# Designing a nanobody against a Salinigranum transcriptional regulator

The target is a helix-turn-helix transcriptional regulator from Salinigranum, possibly just one domain of it. Its site combines helices, a short strand and loops, with acidic, basic and hydrophobic side chains. The binder is a 118-residue nanobody.

Target sequence: MSTLDEYLRLLANVQRRRILQALADGGSVTVHDDDPTRHARLYHVHLPKLAAADLVDWDPVGGVAVPGPAFDDIVPLLDAIDQLSDES

Starting nanobody: QVQLVESGGGLVQAGGSLRLSCAASRSRIYRYTMGWYRQAPGKQRELVADITNSGSTNYADSVKGRFTIARDNAKNTAYLQMNSLKPEDTAVYYCNAIYSEGFESELWGQGTQVTVSS

Modelled complex:
């Protein structure tokens, strides 16, 4: 599987897109969701998937993510998504 | 990174008006709650007003009836209309933007000085 294919697969999920977009905007996110199902998915599925791809540095003890070593690689794809979507 | 750039501050006589603007460099800002905080010398930063992504507003008691917050998502801009200004409104005014759906992320502007002379 190519790196581009992996990035496109990761970007196919709205929660992962929102995390990456917020990191591009402000440089860090803190996981906090009133819906316990969404919270568990962010904590145990989405952030670990992004961390495994080196897109985020995820601290599950503090609940904080920052851009990882590969983050700059996905920025052009995020920018392309912004240009294609009026609702984004 | 997104930048928040404040403008519209300055020196104004008591009873006068100013309109502050906070322009964001990216179109995604429509998802954020945007707000204005102020900090006078020797005081803690305090919330002045905020407006959620759905348009709900909140004001500090000290500014209710005199200040109005608004947003224009097409321009990625939030506004603070400040009427009936008093010397006690003198402060550095900071724009911020907060995303809070599933996670929290926060952006701050550099601040703009508002000085109200008696």
């Amino acid at each position: 599987m190519s790196t581009l294919d992996e990035y496109l697969r990761l970007l196919a999920n709205v929660q992962r897109r929102r995390i990456l977009q917020a990191l591009a905007d402000g440089g860090s996110v803190t996981v906090h969701d009133d819906d316990p199902t969404r919270h568990a998915r962010l904590y145990h599925v989405h952030l670990p998937k992004l961390a495994a791809a080196d897109l985020v540095d995820w601290d599950p003890v503090g609940g904080v993510a920052v851009p990882g070593p590969a983050f700059d690689d996905i920025v052009p794809l995020l920018d392309a998504i912004d240009q294609l979507s009026d609702e984004s | 990174q997104v930048q928040l750039v404040e403008s519209g501050g300055g020196l104004v006589q008591a009873g006068g008006s100013l309109r502050l603007s906070c322009a964001a460099s990216r179109s995604r800002i429509y998802r954020y709650t945007m707000g204005w905080y102020r900090q006078a010398p020797g005081k803690q930063r305090e919330l002045v007003a905020d407006i959620t992504n759905s348009g709900s507003t909140n004001y500090a008691d000290s500014v209710k009836g005199r200040f109005t917050i608004a947003r224009d998502n097409a321009k990625n801009t939030a506004y603070l209309q400040m009427n009936s200004l008093k010397p006690e409104d003198t402060a550095v005014y900071y724009c911020n933007a907060i995303y809070s759906e599933g996670f929290e992320s926060e952006l701050w502007g550099q601040g703009t000085q508002v000085t109200v002379s008696s």

Every structure and outcome here is computed by a prediction model, not measured. Numbering is sequential along each chain, rather than by an antibody scheme, and residues belong to the binder unless marked as the target's.

At the start, the CDR1 loop faces target Asp25, Asp79 and Asp82. CDR3 pairs backbone to backbone with target Thr30 and His32, while its Phe103 packs against target Arg18, Ile19, Ala22 and Val29. Each round modifies the running best, initially this design, and is compared with it.

## Round 1: Arg28→Asn/Gly102→Gln/Ser105→Leu

Q: What follows from one CDR1 and two CDR3 substitutions?

A: The set is predicted to impair binding and is dropped. Arg28 had formed salt bridges with target Asp25 and Asp82, while Gly102 and Ser105 supplied hydrogen bonds. The variant cannot be placed reliably, so the cause stays unclear.

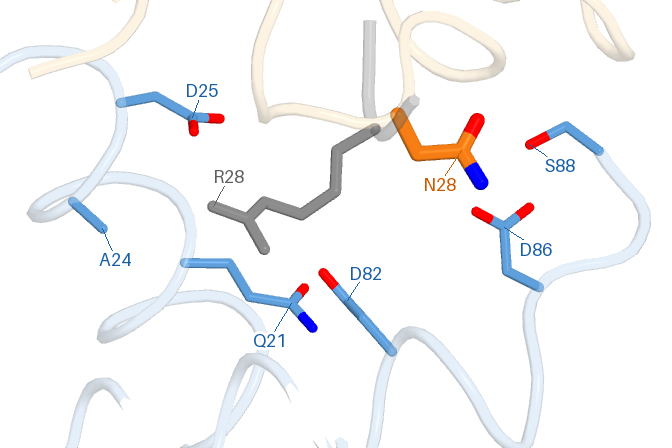
Arg28→Asn near target Gln21, Asp25 and Asp82, with the old side chain gray, the new one orange and target residues blue. Here and below, any dashes link polar atoms that lie close in one sampled model; the text counts only contacts that most of the models share.

## Round 2: Glu104→Thr/Ser105→Thr

Q: How do two neighboring threonines fare in CDR3?

A: They are predicted to improve binding, giving a new running best. Thr104 keeps the backbone bond to target Thr30 and hydrogen-bonds to target His32, where glutamate had packed. Thr105 still bonds to target Ser28's backbone and adds packing on target Ala22. Threonine's preference for extended backbones may suit this strand pairing.

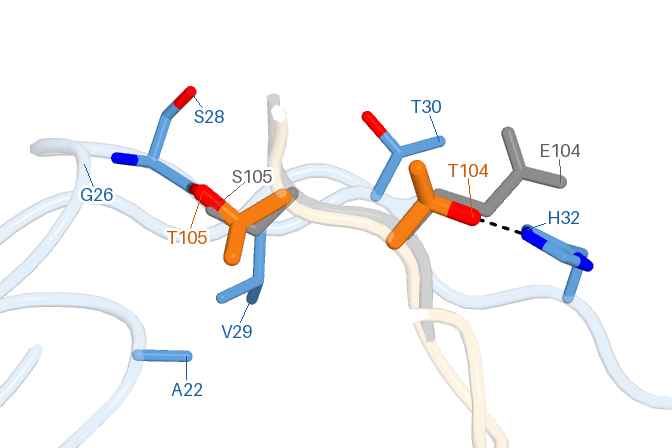
Glu104→Thr/Ser105→Thr beside target Ala22, Ser28, Thr30 and His32.

## Round 3: Arg28→Leu/Tyr99→Asn/Thr104→Ser

Q: What happens when all three side chains shrink?

A: The change is predicted to impair binding sharply and is discarded. Leu28 packs on target Asp25 but cannot form arginine's salt bridges. Asn99 loses tyrosine's faint contact with target Arg18, while Ser104 retains both hydrogen bonds. Positions 28 and 99 are therefore the likelier causes.

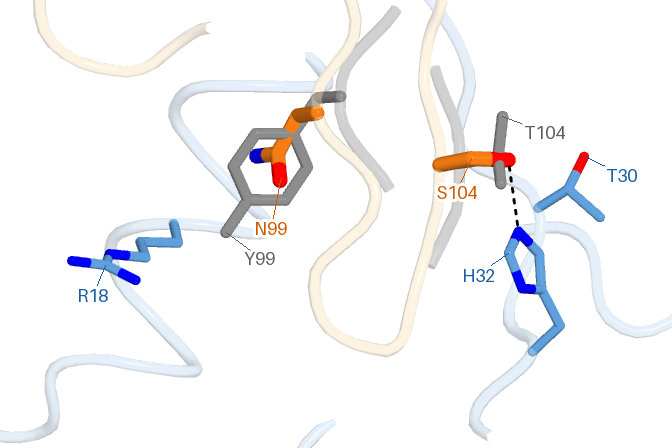
Thr104→Ser and Tyr99→Asn with target Arg18, Thr30 and His32.

## Round 4: Ser27→Asn/Tyr99→Ser

Q: What do these two polar replacements do?

A: They are predicted to impair binding greatly and are not kept. Position 27 loses its hydrogen bond to target Asp86, and Ser99 makes no lasting contact. Since tyrosine only grazed the target, its bulk may instead support CDR3's shape.

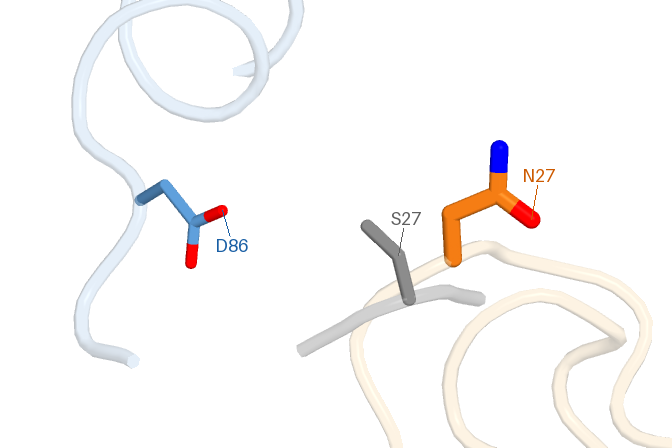
Ser27→Asn near target Asp86.

## Round 5: Arg28→Val/Ser54→Asp/Gly102→Trp

Q: What comes of substituting one residue in each CDR?

A: This combination is predicted to improve binding and becomes the running best. Trp102 replaces glycine's backbone bond to target His32 with packing on target Gln15, Arg38, Arg41 and Leu42, plausibly burying more surface. Position 54, in CDR2, stays off the interface.

Val28 gives up the salt bridges, so arginine there is dispensable in this setting. Tyr30 now engages target Asp82 and Ser85, perhaps compensating.

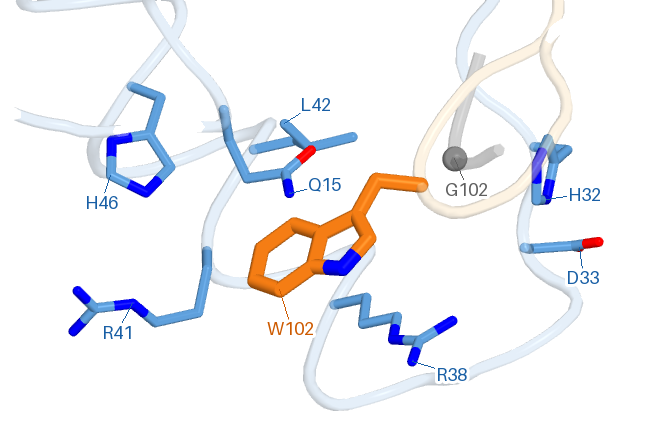
Gly102→Trp among target Gln15, Arg38, Arg41 and Leu42.

## Round 6: Tyr99→Arg/Thr104→Met/Leu107→Tyr

Q: How does CDR3 respond to three long side chains?

A: They are predicted to impair binding severely and are set aside. Arg99 hydrogen-bonds to target Gln21 but puts positive charge beside target Arg18. Met104 loses the backbone bond to target Thr30, and position 107 moves from target Asp25 to Gly26. The binder shifts, and Arg26 loses its salt bridges to target Asp79 and Asp82.

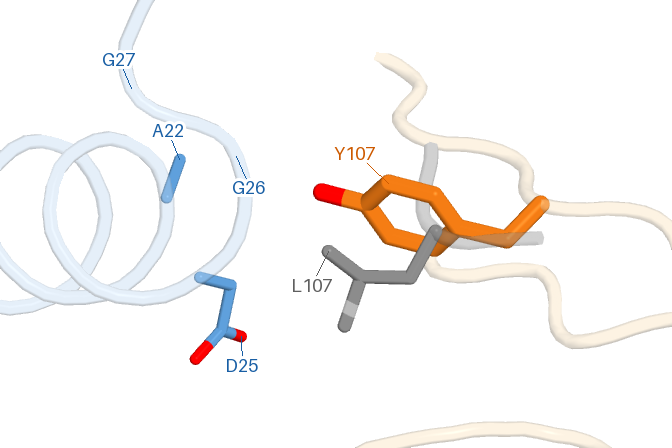
Leu107→Tyr near target Asp25 and Gly26.

## Round 7: Arg31→Leu/Ser100→Asp/Trp102→Gly

Q: What if CDR1 loses a charge while CDR3 gains one and sheds a ring?

A: The trio is predicted to impair binding strongly and is rejected. Leu31 packs on target Arg18 but forfeits the salt bridges to target Asp25 and Asp82. Asp100 still bonds to target His32. Gly102 recovers its backbone bond but loses tryptophan's packing, so both loops give up contacts.

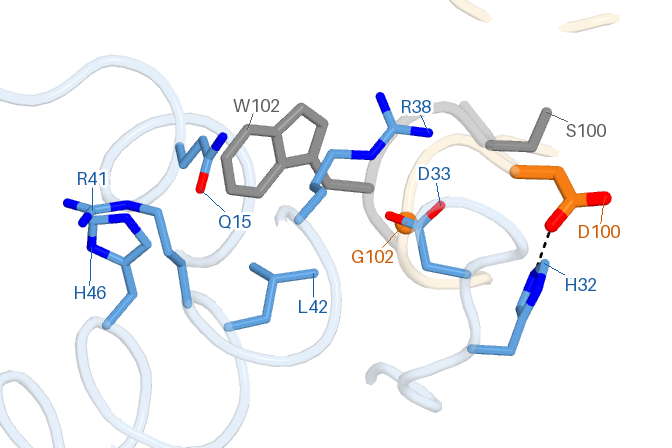
Trp102→Gly and Ser100→Asp near target Gln15, His32 and Leu42.

## Round 8: Tyr30→Ser/Trp102→Gly

Q: What is the effect of replacing an aromatic residue in each contacting loop?

A: Doing so is predicted to impair binding substantially, and the running best stands. Ser30 loses tyrosine's hydrogen bond to target Asp82 and its packing on target Ser85, while Gly102 offers only a backbone bond. Arg26 and Arg31 also release target Asp82, suggesting that Tyr30 helps position CDR1.

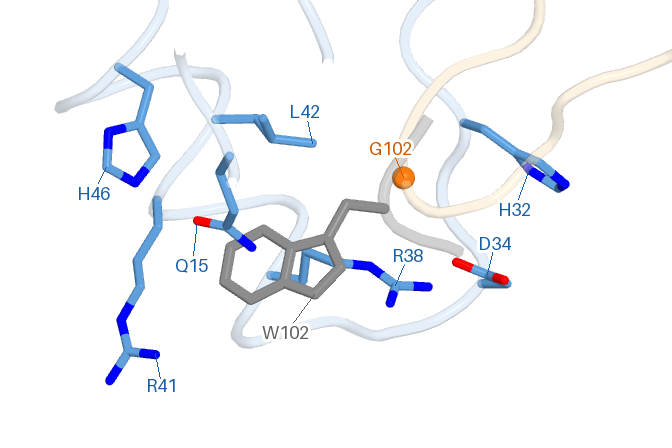
Trp102→Gly near target Gln15, His32, Arg38 and Leu42.

## Round 9: Asn53→Thr/Tyr99→Ile/Thr105→Ala

Q: How do these less polar side chains fare?

A: Together they are predicted to improve binding, and all enter the running best. Position 53 remains off the interface, Ile99 only brushes target Arg18, and Ala105 loses the hydrogen bond to target Ser28. Those contacts do not explain the gain. It may come indirectly, as Glu101 gains a salt bridge to target Arg18 and Arg26 bonds to target Ala24's backbone.

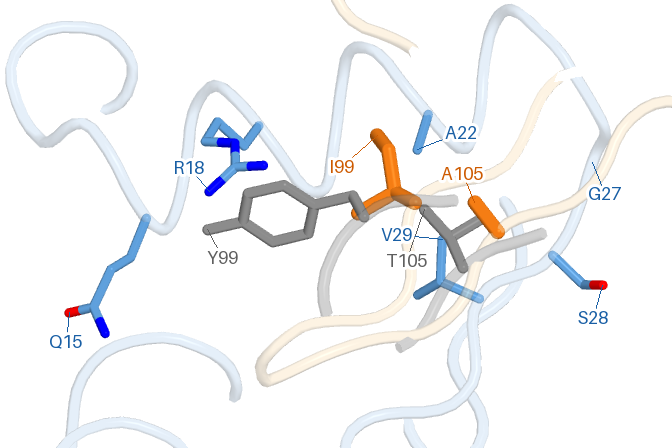
Thr105→Ala and Tyr99→Ile near target Arg18, Ala22 and Val29.

## Round 10: Arg26→Asn/Tyr32→Trp/Phe103→Met

Q: What happens when an arginine and two rings are exchanged?

A: The exchange is predicted to impair binding greatly and is dropped. Asn26 loses the bond to target Ala24 and the salt bridges to target Asp25 and Asp79. Trp32 preserves tyrosine's contacts with target Asp25, and Met103 still occupies the hydrophobic patch, making the missing arginine the leading suspect.

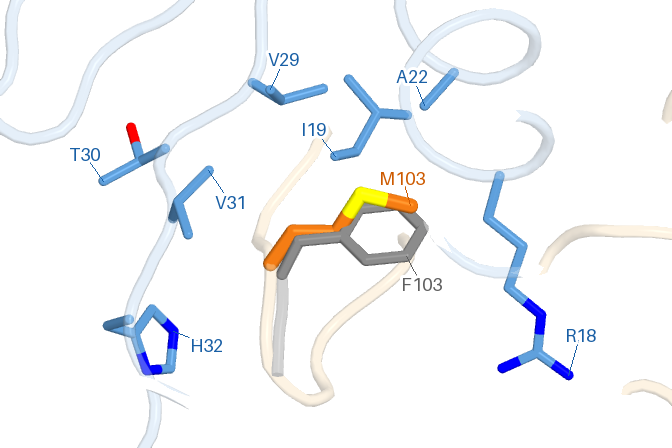
Phe103→Met against target Arg18, Ile19, Ala22 and Val29.

## Round 11: Arg31→His/Ile99→Ala

Q: What do histidine and alanine do here?

A: They are predicted to impair binding sharply and are discarded. No dependable arrangement emerges. Shorter, mostly neutral histidine probably cannot replace arginine between target Asp25 and Asp82, and Ala99 may support CDR3 less well.

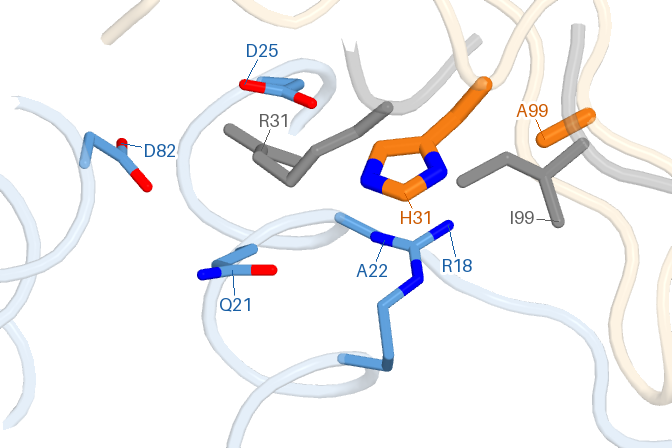
Arg31→His/Ile99→Ala near target Arg18, Asp25 and Asp82.

## Round 12: Arg26→Ser/Arg31→Leu/Phe103→Trp

Q: How does a neutral CDR1 combine with a larger CDR3 ring?

A: This set is predicted to impair binding severely and is not adopted. The complex is too uncertain for contacts to be read. Both arginines facing the target's aspartates are gone, so tryptophan cannot be judged separately.

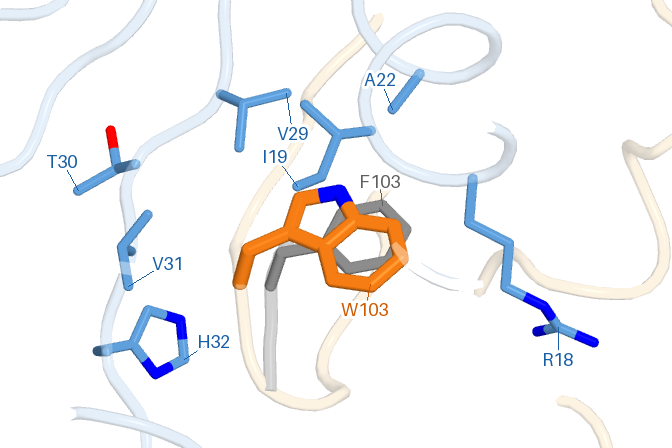
Phe103→Trp near target Arg18, Val29 and Val31.

## Round 13: Val28→Thr/Trp102→Gly

Q: What follows when threonine at 28 accompanies glycine at 102?

A: The pair is predicted to impair binding and is set aside. Valine's packing on target Asp25 fades with threonine. Gly102 keeps the backbone bond to target His32 that tryptophan now also makes, but loses packing on target Gln15, Ile19, Asp33 and Leu42. Glu101's salt bridge also disappears.

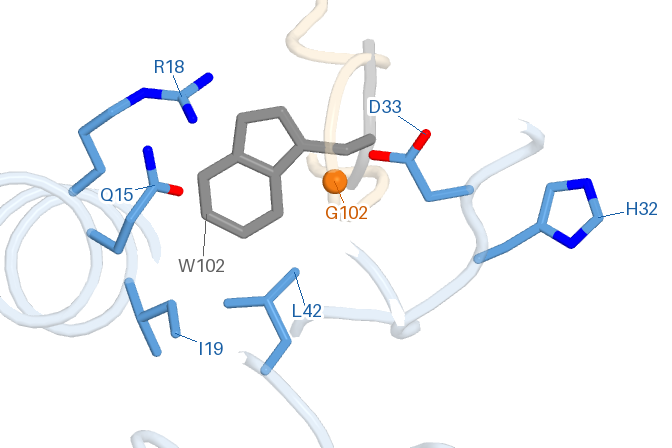
Trp102→Gly among target Gln15, Ile19, Asp33 and Leu42.

## Round 14: Ile99→Val/Leu107→Ala

Q: What does trimming two aliphatic side chains do?

A: It is predicted to impair binding strongly, so neither substitution stays. Val99 grazes target Arg18 as isoleucine did, but Ala107 loses leucine's packing on target Asp25. Phe103 also leaves target Val31, hinting that the trimmed residues help seat CDR3.

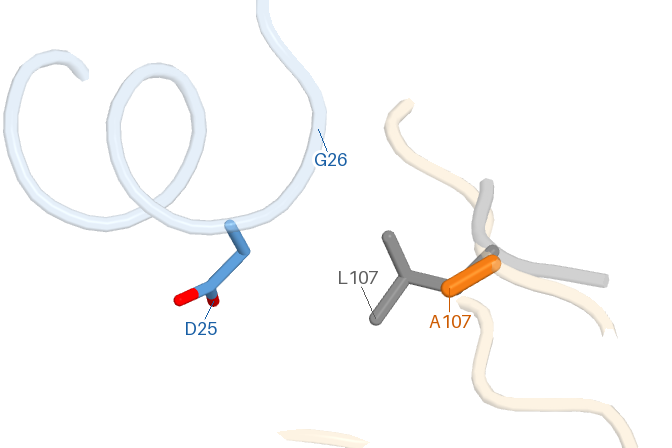
Leu107→Ala near target Asp25 and Gly26.

## Round 15: Tyr30→Ser/Trp102→Gly

Q: How does round 8's pair behave in the current running best?

A: It is again predicted to impair binding, though by less, and is dropped. Ser30 loses target Asp82 and Ser85, and Gly102 loses the ring's packing. A new salt bridge from Glu101 to target Arg38 may soften the cost.

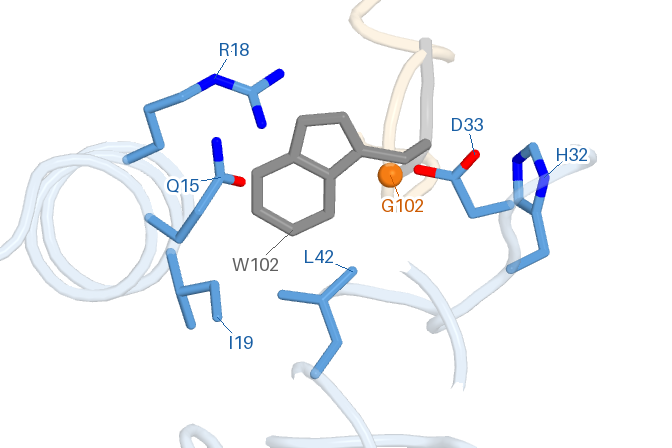
Trp102→Gly beside target Ile19, His32, Asp33 and Leu42.

## Round 16: Tyr30→Met/Arg31→Leu/Glu101→Thr

Q: What happens with two hydrophobic residues in CDR1 and a neutral one in CDR3?

A: They are predicted to impair binding greatly and are rejected. No trustworthy placement is found. Chemically, they remove Tyr30's hydroxyl and the charges that paired with target Asp25, Asp82 and Arg18.

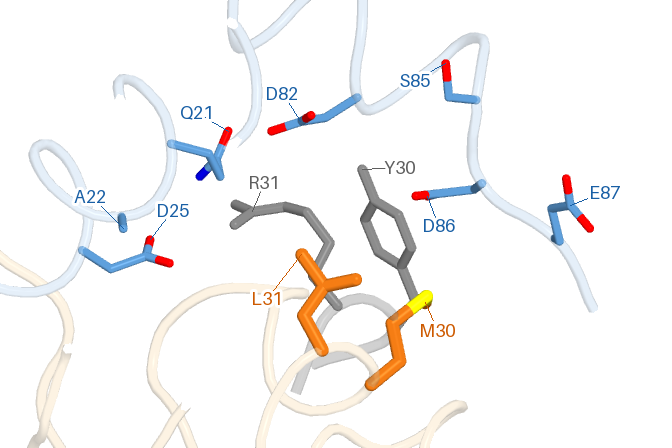
Tyr30→Met/Arg31→Leu near target Asp25, Asp82 and Ser85.

## What this target wants from a binder

The overall best comes from round 9 and carries Arg28→Val/Asn53→Thr/Ser54→Asp/Tyr99→Ile/Gly102→Trp/Glu104→Thr/Ser105→Ala. These substitutions are predicted to improve binding greatly over the start, with moderate confidence in the interface.

Final nanobody: QVQLVESGGGLVQAGGSLRLSCAASRSVIYRYTMGWYRQAPGKQRELVADITTDGSTNYADSVKGRFTIARDNAKNTAYLQMNSLKPEDTAVYYCNAIISEWFTAELWGQGTQVTVSS

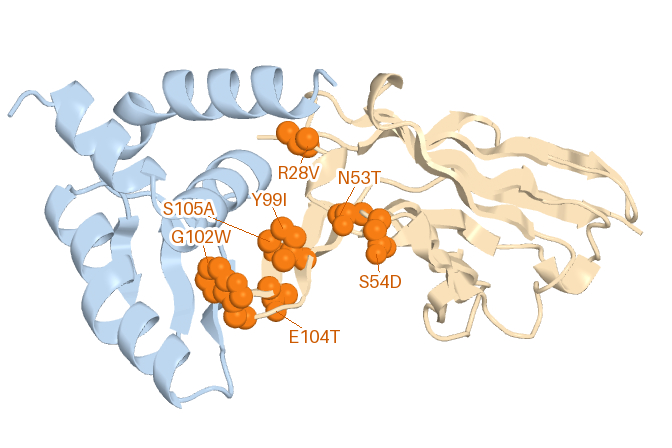
The final complex, with the target pale blue, the binder pale orange and side chains that differ from the start as orange spheres.

Substitutions always came in groups, so individual preferences are inferences. Against the target's aspartates, the predictions favor positive charge from Arg26 and Arg31, plus hydrogen-bonding rings at Tyr30 and Tyr32. Val2 and Leu107 pack around target Asp25.

In CDR3, they favor a large aromatic at 102, hydrophobic packing from Phe103, threonine at 104 pairing with the target's strand, and Glu101 opposite target Arg18. Position 99 appears to suit a bulky, uncharged residue such as isoleucine.

The predictions argue against neutralizing Arg26 or Arg31, shrinking Tyr30, Trp102 or Leu107, placing positive charge beside target Arg18, or disrupting the strand pairing.